Redesigning a minibinder for the lectin domain of SD1-8

A tryptophan on one of the target's strands offers its broad indole ring to the binder, with a tyrosine and an arginine close by. The target is the bulb-type lectin domain of the Arabidopsis thaliana receptor-like serine/threonine-protein kinase SD1-8. All structures and binding outcomes here are computed, not measured.

Target sequence: TLSASESLTISSNNTIVSPGNVFELGFFKPGLDSRWYLGIWYKAISKRTYVWVANRDTPLSSSIGTLKISDSNLVVLDQSDTPVWSTNLTGGDVRSPLVAELLDNGNFVLRDSKNSAPDGVLW

Starting minibinder, 66 residues: MKILPFKTKGDYQLSLAVPAYQKDKDGKYTADMNSFKDGEMEFFDKKVKTIKEAEKEFKKLVKKYQ

A model of the two together, with the target as the first chain:
């Protein structure tokens, strides 16, 4: 999971792993050039197999990038703290801290940290 | 966001994901499709009205890689 007070950065090389170690979410550079993406892949398959990419339209051009929760949205920020991708939710009425959670079915969800029921999922 | 079926065709890895909790103003989802081979990614996003249509578009993409 990723809490509202946490962030994931390229430099940390940290990832989010689903509870059963099925999927992994993190930053990756698919080729030799400096194009970084946030995405999800199968953790246990040695040939890296990507299932989703967030900032597909706007690759990060350097090894400095951040994923965090900001204003009730998941955002990916470049080295200038400029968003290159966001969930763009408009119902930003936040009554409790949000958490981002990667599930064993590959779903990546943004939900109310105090409501694990389906109606607590915002994204 | 939902991860839907993926396929491997030769050296290509193909995937489909749909942000299922967010539709645009026209009531459409975006079917997020990509292909990956040896460090190269290509994206084939398409607007669809239903998750089932997203799967149909993905099947079309997979056929192109046969």
């Amino acid at each position: 999971t990723l809490s509202a007070s946490e962030s994931l950065t390229i430099s940390s090389n940290n990832t989010i792993v689903s509870p059963g170690n099925v999927f992994e979410l993190g930053f990756f550079k698919p080729g030799l050039d400096s194009r970084w993406y946030l995405g999800i892949w199968y953790k246990a398959i040695s040939k890296r197999t990507y299932v989703w990419v967030a900032n597909r339209d706007t690759p990060l051009s350097s090894s400095i990038g951040t994923l965090k929760i900001s204003d009730s949205n998941l955002v990916v920020l470049d080295q200038s703290d400029t968003p290159v991708w966001s969930t763009n939710l408009t119902g930003g009425d936040v009554r409790s801290p949000l958490v981002a959670e990667l599930l064993d079915n590959g779903n990546f969800v943004l939900r109310d940290s105090k409501n694990s029921a389906p109606d607590g999922v915002l994204w | 966001m939902k991860i839907l079926p993926f396929k491997t065709k030769g050296d290509y890895q193909l995937s489909l994901a749909v942000p299922a909790y967010q539709k645009d103003k026209d009531g459409k989802y975006t079917a997020d499709m990509n292909s990956f081979k040896d460090g190269e990614m290509e994206f084939f996003d398409k607007k669809v009205k239903t998750i089932k249509e997203a799967e149909k578009e993905f099947k079309k993409l997979v056929k192109k890689y046969q």

Every change is made in the binder, and each mutant is compared with its parent, the best design so far.

1. Is p.Gln13Leu a predicted improvement or a regression in binding? Neither; it performs on par, and the parent stays. Gln13, on binder strand 2, hydrogen-bonds to target Thr49 and the Arg48 backbone. Leucine cannot make those bonds and instead rests against target Tyr42, Thr49 and Val51, while binder Phe6 loses its packing there. The gains and losses plausibly cancel.

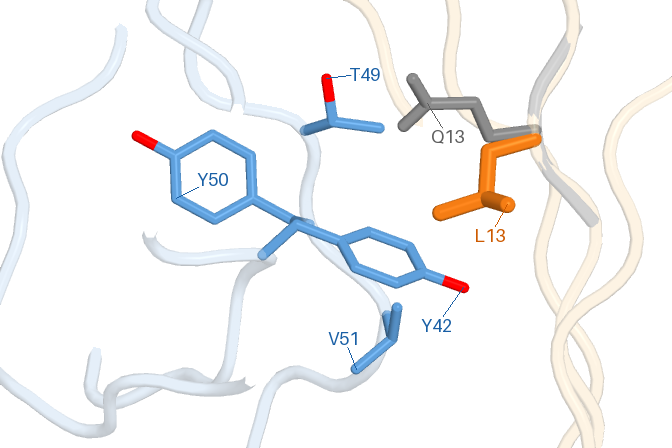
The p.Gln13Leu change, with the old side chain overlaid in gray, the new one in orange, and target Tyr42, Thr49, Tyr50 and Val51 in blue. Here and below, any dashes link polar atoms that lie close in one sampled model; the description keeps to bonds found in a majority of the models.

2. Is predicted binding lower or higher after p.Tyr21Lys/p.Asp32Glu/p.Phe36Tyr? Much higher, and this mutant becomes the parent. On binder strand 3, the longer Glu32 keeps the salt bridge to target Arg56 and adds a hydrogen bond to Trp52. On the same strand, Tyr36 retains target Pro30 and Tyr50 and also reaches Arg48. In a binder loop, Lys21 stays against target Trp123 and trades packing with Val121 for a hydrogen bond to its backbone. The changes arrive together, so none can take sole credit.

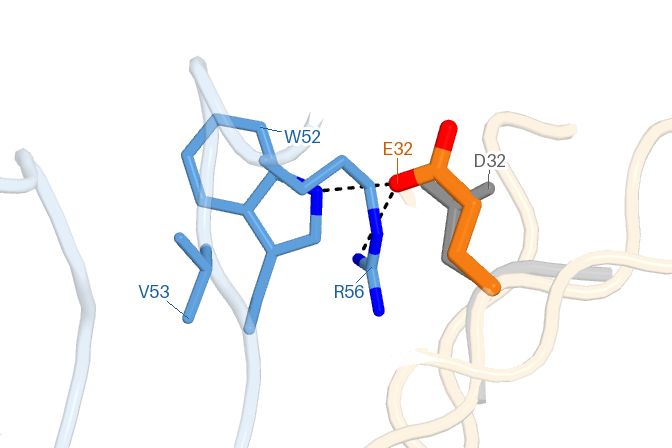
The p.Asp32Glu change beside target Trp52, Val53 and Arg56.

3. If p.Ile3Lys/p.Phe6Gln is made, does modelled binding suffer? No, it improves, and both strand 1 changes are carried forward. Lys3 keeps isoleucine's contacts with target Val51, Gly106 and Asn107, adds Phe23 and hydrogen-bonds to Tyr42. Lysine may suit this spot because its hydrocarbon stem can pack while its tip bonds. Binder Gln6 keeps target Thr49 but gives up the ring's contacts with Tyr42 and Ile45.

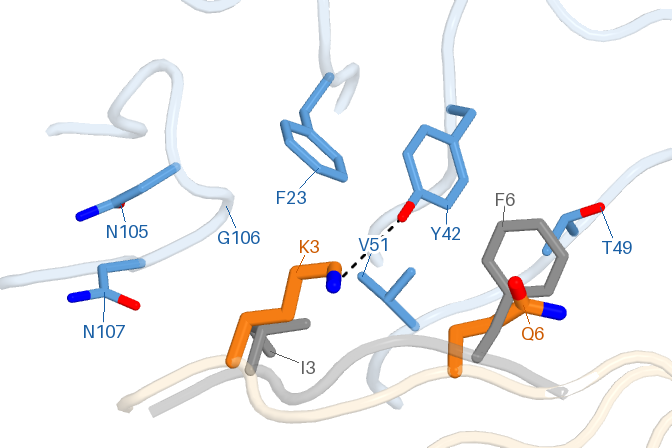
The p.Ile3Lys/p.Phe6Gln changes among target Phe23, Tyr42, Thr49, Val51 and Asn107.

4. Would you call p.Tyr36Met a gain, a loss or neutral for predicted binding? A large loss, so tyrosine stays. Methionine still touches target Tyr50, but a flexible chain may be a poor substitute for a flat ring. Farther away, binder Met1 loses target Trp52 and its backbone bond to Phe108, so the cause need not be purely local.

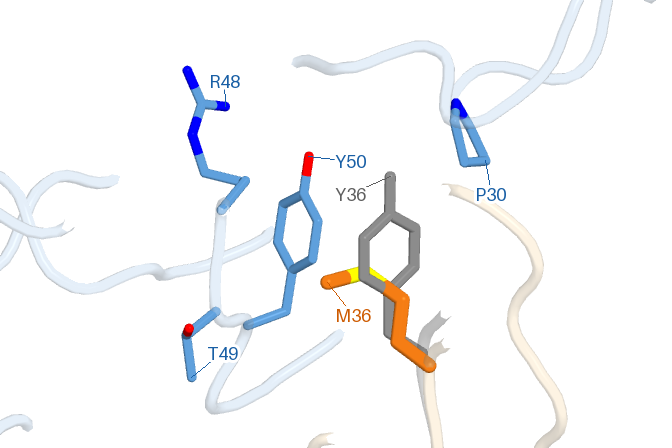
The p.Tyr36Met change near target Pro30, Arg48 and Tyr50.

5. Does p.Lys21Tyr bring stronger predicted binding than the parent's? No, it weakens, and lysine is kept. Both side chains lie against target Val121, Leu122 and Trp123, and binder Ser15 even gains a hydrogen bond to the target's Val51 backbone. The contacts do not explain the drop.

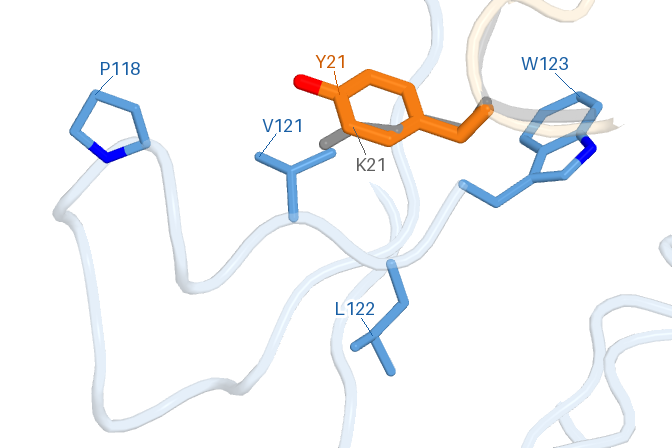
The p.Lys21Tyr change beside target Val121, Leu122 and Trp123.

6. In computed binding, is p.Gln22Arg a step forward or back? Neither, and the parent stands. In its binder loop, Gln22 hydrogen-bonds to target Trp123 and the Thr87 backbone. The longer arginine instead bonds to the backbone of target Asn88 and leans on Leu89, apparently an even exchange.

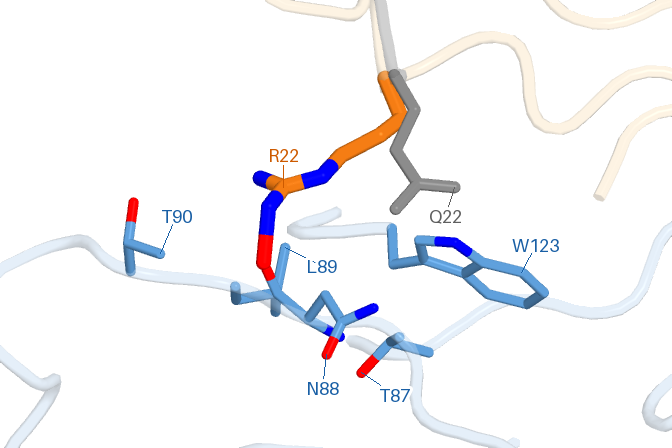
The p.Gln22Arg change with target Thr87, Asn88, Leu89 and Trp123.

7. Is binding expected to be lower or higher after p.Gln6Phe/p.Gln13His/p.Met33Leu? Much lower, so all three are dropped. Binder Phe6 settles against target Tyr42, and binder Lys3 loses its hydrogen bond to that residue, which suggests competition. Binder position 13 shifts from target Thr49 to Lys47, whose salt bridge with binder Asp11 disappears. Binder Leu33 keeps the backbone bond to target Arg56. The individual costs cannot be separated.

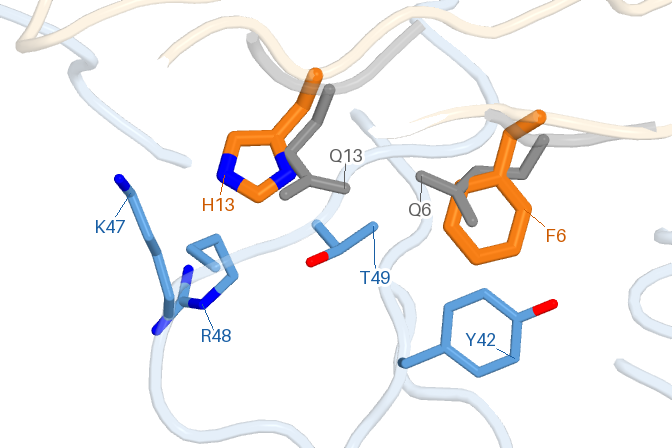
The p.Gln6Phe/p.Gln13His changes near target Tyr42, Lys47, Arg48 and Thr49.

8. Does predicted binding suffer if p.Asn34Leu is made? No, it improves slightly, giving a new parent. On binder strand 3, Asn34 hydrogen-bonds to the backbone of target Tyr50, whereas leucine lies against Trp52. Covering the indole with a nonpolar side chain seems to be worth a little more than what is given up, which also includes the salt bridge from binder Asp11 to target Lys47.

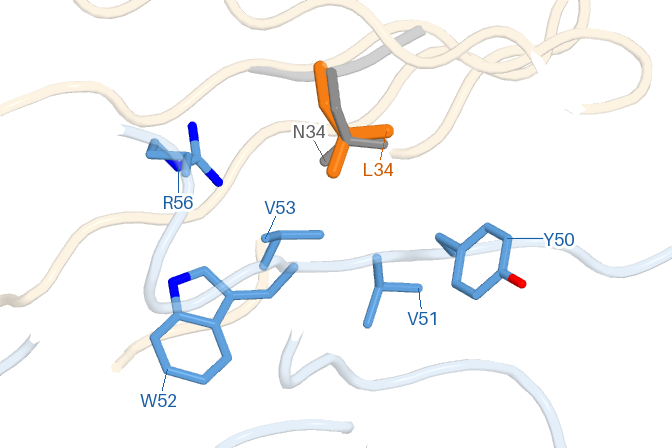
The p.Asn34Leu change beside target Tyr50, Trp52 and Arg56.

9. Is p.Tyr36Leu a gain, a loss or neutral for modelled binding? A large loss, and the parent stays. Leucine still meets target Tyr50, as methionine does, so hydrophobic contact alone appears insufficient here. Binder strand 1 is again disturbed: Met1 loses its backbone bond to target Phe108, and Lys3 its hydrogen bond to target Tyr42.

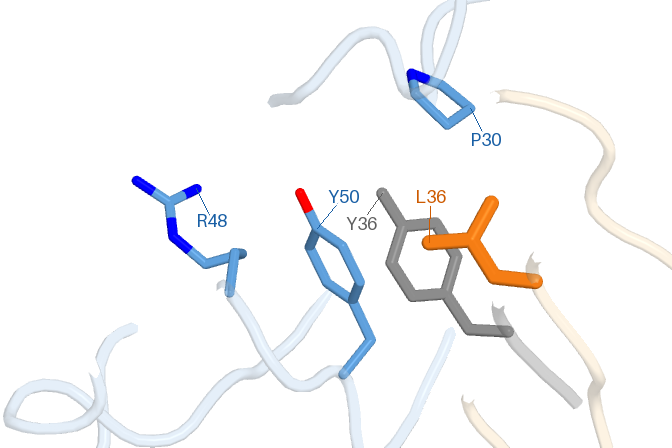
The p.Tyr36Leu change near target Pro30, Arg48 and Tyr50.

10. Does p.Lys2Glu/p.Asp11Glu strengthen predicted binding? No; it matches the parent and is not kept. Binder Glu2 rests against target Asn107, which lysine only grazes. In a binder loop, either acid at position 11 makes scant contact with target Lys47. Both positions look peripheral, which may be why even a charge reversal passes unnoticed.

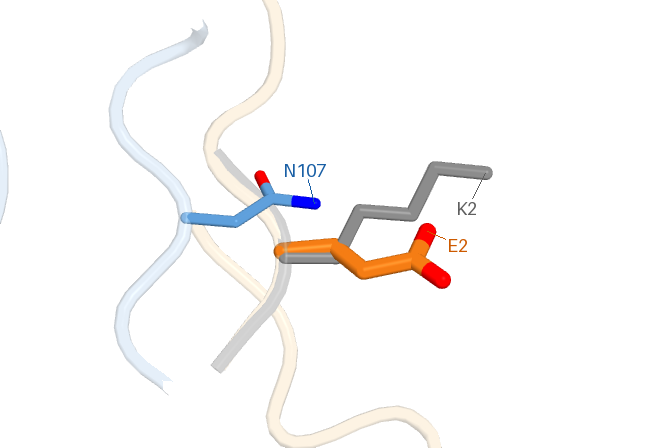
The p.Lys2Glu change next to target Asn107.

11. Is p.Lys2Ser/p.Gly39Met an improvement or a regression in computed binding? A large regression, and both are discarded. Binder Ser2 bonds through its backbone to target Asn107. Binder Met39 presses against target Gly31 and Leu32, in a loop that glycine only skims. Meanwhile, binder Met1 loses target Trp52, Phe108 and Trp123. The binder's loop may need glycine's flexibility, or strand 1 may have slipped; this pair cannot tell us which.

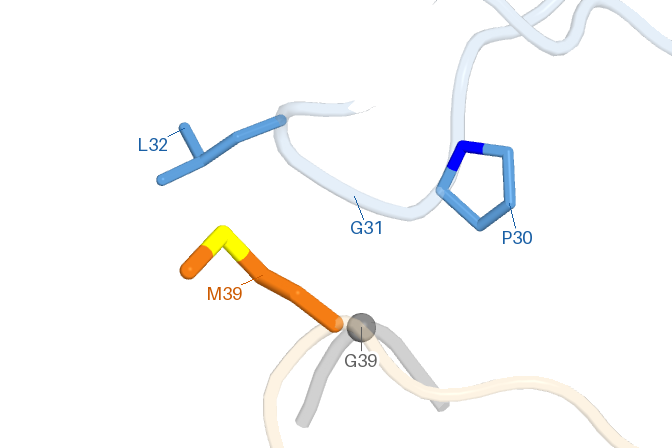
The p.Gly39Met change beside target Pro30, Gly31 and Leu32.

12. After p.Glu32Met/p.Phe43Gln, is predicted binding lower or higher? Far lower, so the parent stands. Binder Met32 touches target Trp52 and Arg56 but lacks glutamate's hydrogen bond and salt bridge. On binder strand 4, Phe43 covers target Tyr37, Val53 and Arg56, whereas glutamine reaches only Asp57. Target Arg56 thus loses both a countercharge and an aromatic neighbor, and either could matter.

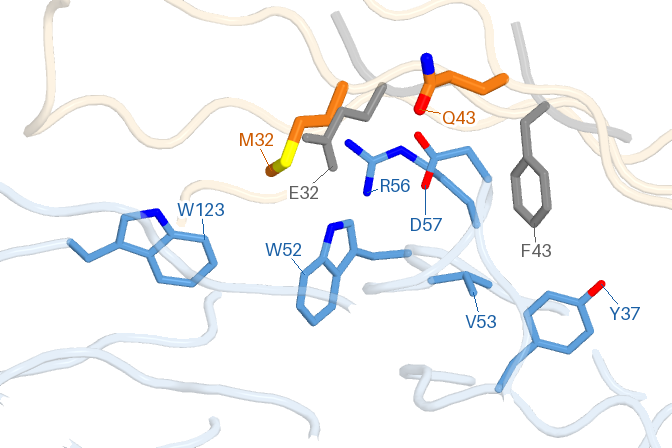
The p.Glu32Met/p.Phe43Gln changes among target Tyr37, Trp52, Val53, Arg56 and Asp57.

13. If p.Lys21Asn is made, is binding expected to suffer? No, it holds steady, and lysine stays. The shorter asparagine keeps target Trp123 but lets go of Val121 and Leu122, while binder Gln13 gains a hydrogen bond to target Thr49. The lost packing seems cheap or easily offset.

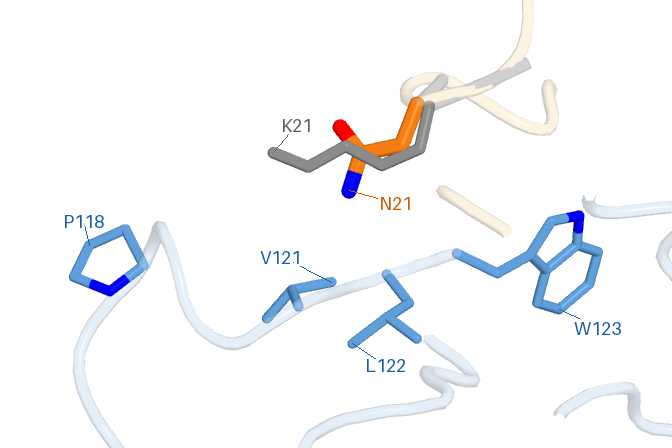
The p.Lys21Asn change near target Val121, Leu122 and Trp123.

14. Now that the parent carries Leu34, is p.Lys21Tyr a predicted gain, loss or neutral? Neutral, and it is not adopted. Tyrosine again shares lysine's contacts with target Val121, Leu122 and Trp123, and binder Asp11 regains its salt bridge to target Lys47. The same change does worse in mutant 5, so any preference here appears weak or dependent on context.

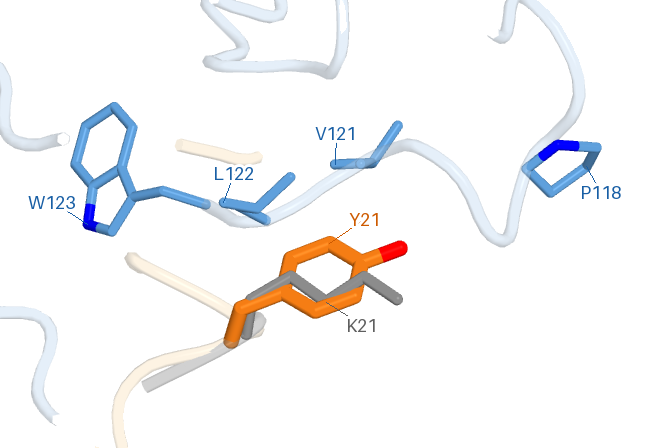
The p.Lys21Tyr change with target Pro118, Val121, Leu122 and Trp123.

15. Does p.Lys3Ile/p.Gln6Phe/p.Tyr36Phe bring stronger modelled binding? No, it weakens sharply, and the parent is kept. Binder Ile3 holds target Val51 and Gly106 but loses Phe23, Tyr42 and Asn107, while binder Phe6 spreads over target Tyr42, Ile45 and Thr49. Binder Phe36 meets target Pro30 and Tyr50 without tyrosine's hydroxyl. Undoing mutant 3 probably contributes, so the hydroxyl's own value remains unknown.

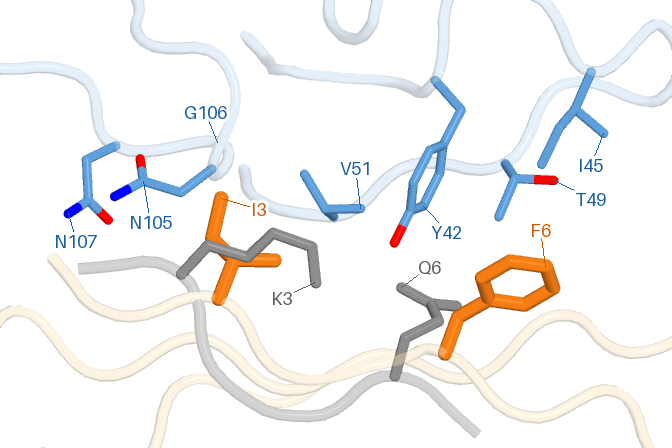
The p.Lys3Ile/p.Gln6Phe changes among target Tyr42, Ile45, Thr49, Val51 and Gly106.

The best design overall is mutant 8, which carries p.Ile3Lys/p.Phe6Gln/p.Tyr21Lys/p.Asp32Glu/p.Asn34Leu/p.Phe36Tyr. It is predicted to bind far better than the starting design, with moderate confidence in the modelled interface.

Final sequence: MKKLPQKTKGDYQLSLAVPAKQKDKDGKYTAEMLSYKDGEMEFFDKKVKTIKEAEKEFKKLVKKYQ

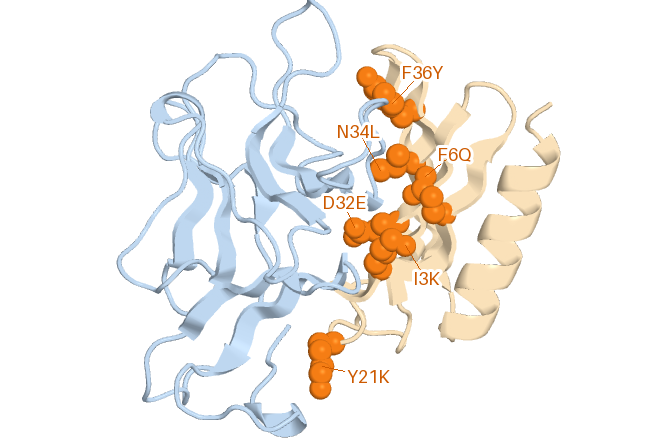
The final complex, with the target in pale blue, the binder in pale orange, and side chains that differ from the start as orange spheres.

The predictions favor a binder that surrounds target Trp52 and Arg56 with both polar and nonpolar partners: glutamate at position 32, phenylalanine at 43 and, by a small margin, leucine at 34. Against target Tyr50 they favor tyrosine at 36, the clearest preference shown by single changes. Near target Tyr42 they favor lysine at 3 paired with glutamine at 6. Binder Met1, Ser15, Met41 and Asp45 also support the interface, though no substitution tests them, while positions 13, 21 and 22 tolerate some variety.

The predictions argue against methionine or leucine at binder position 36. On evidence from combined changes only, they also disfavor phenylalanine at 6, methionine in place of Gly39, and giving up the acid at 32 together with the ring at 43.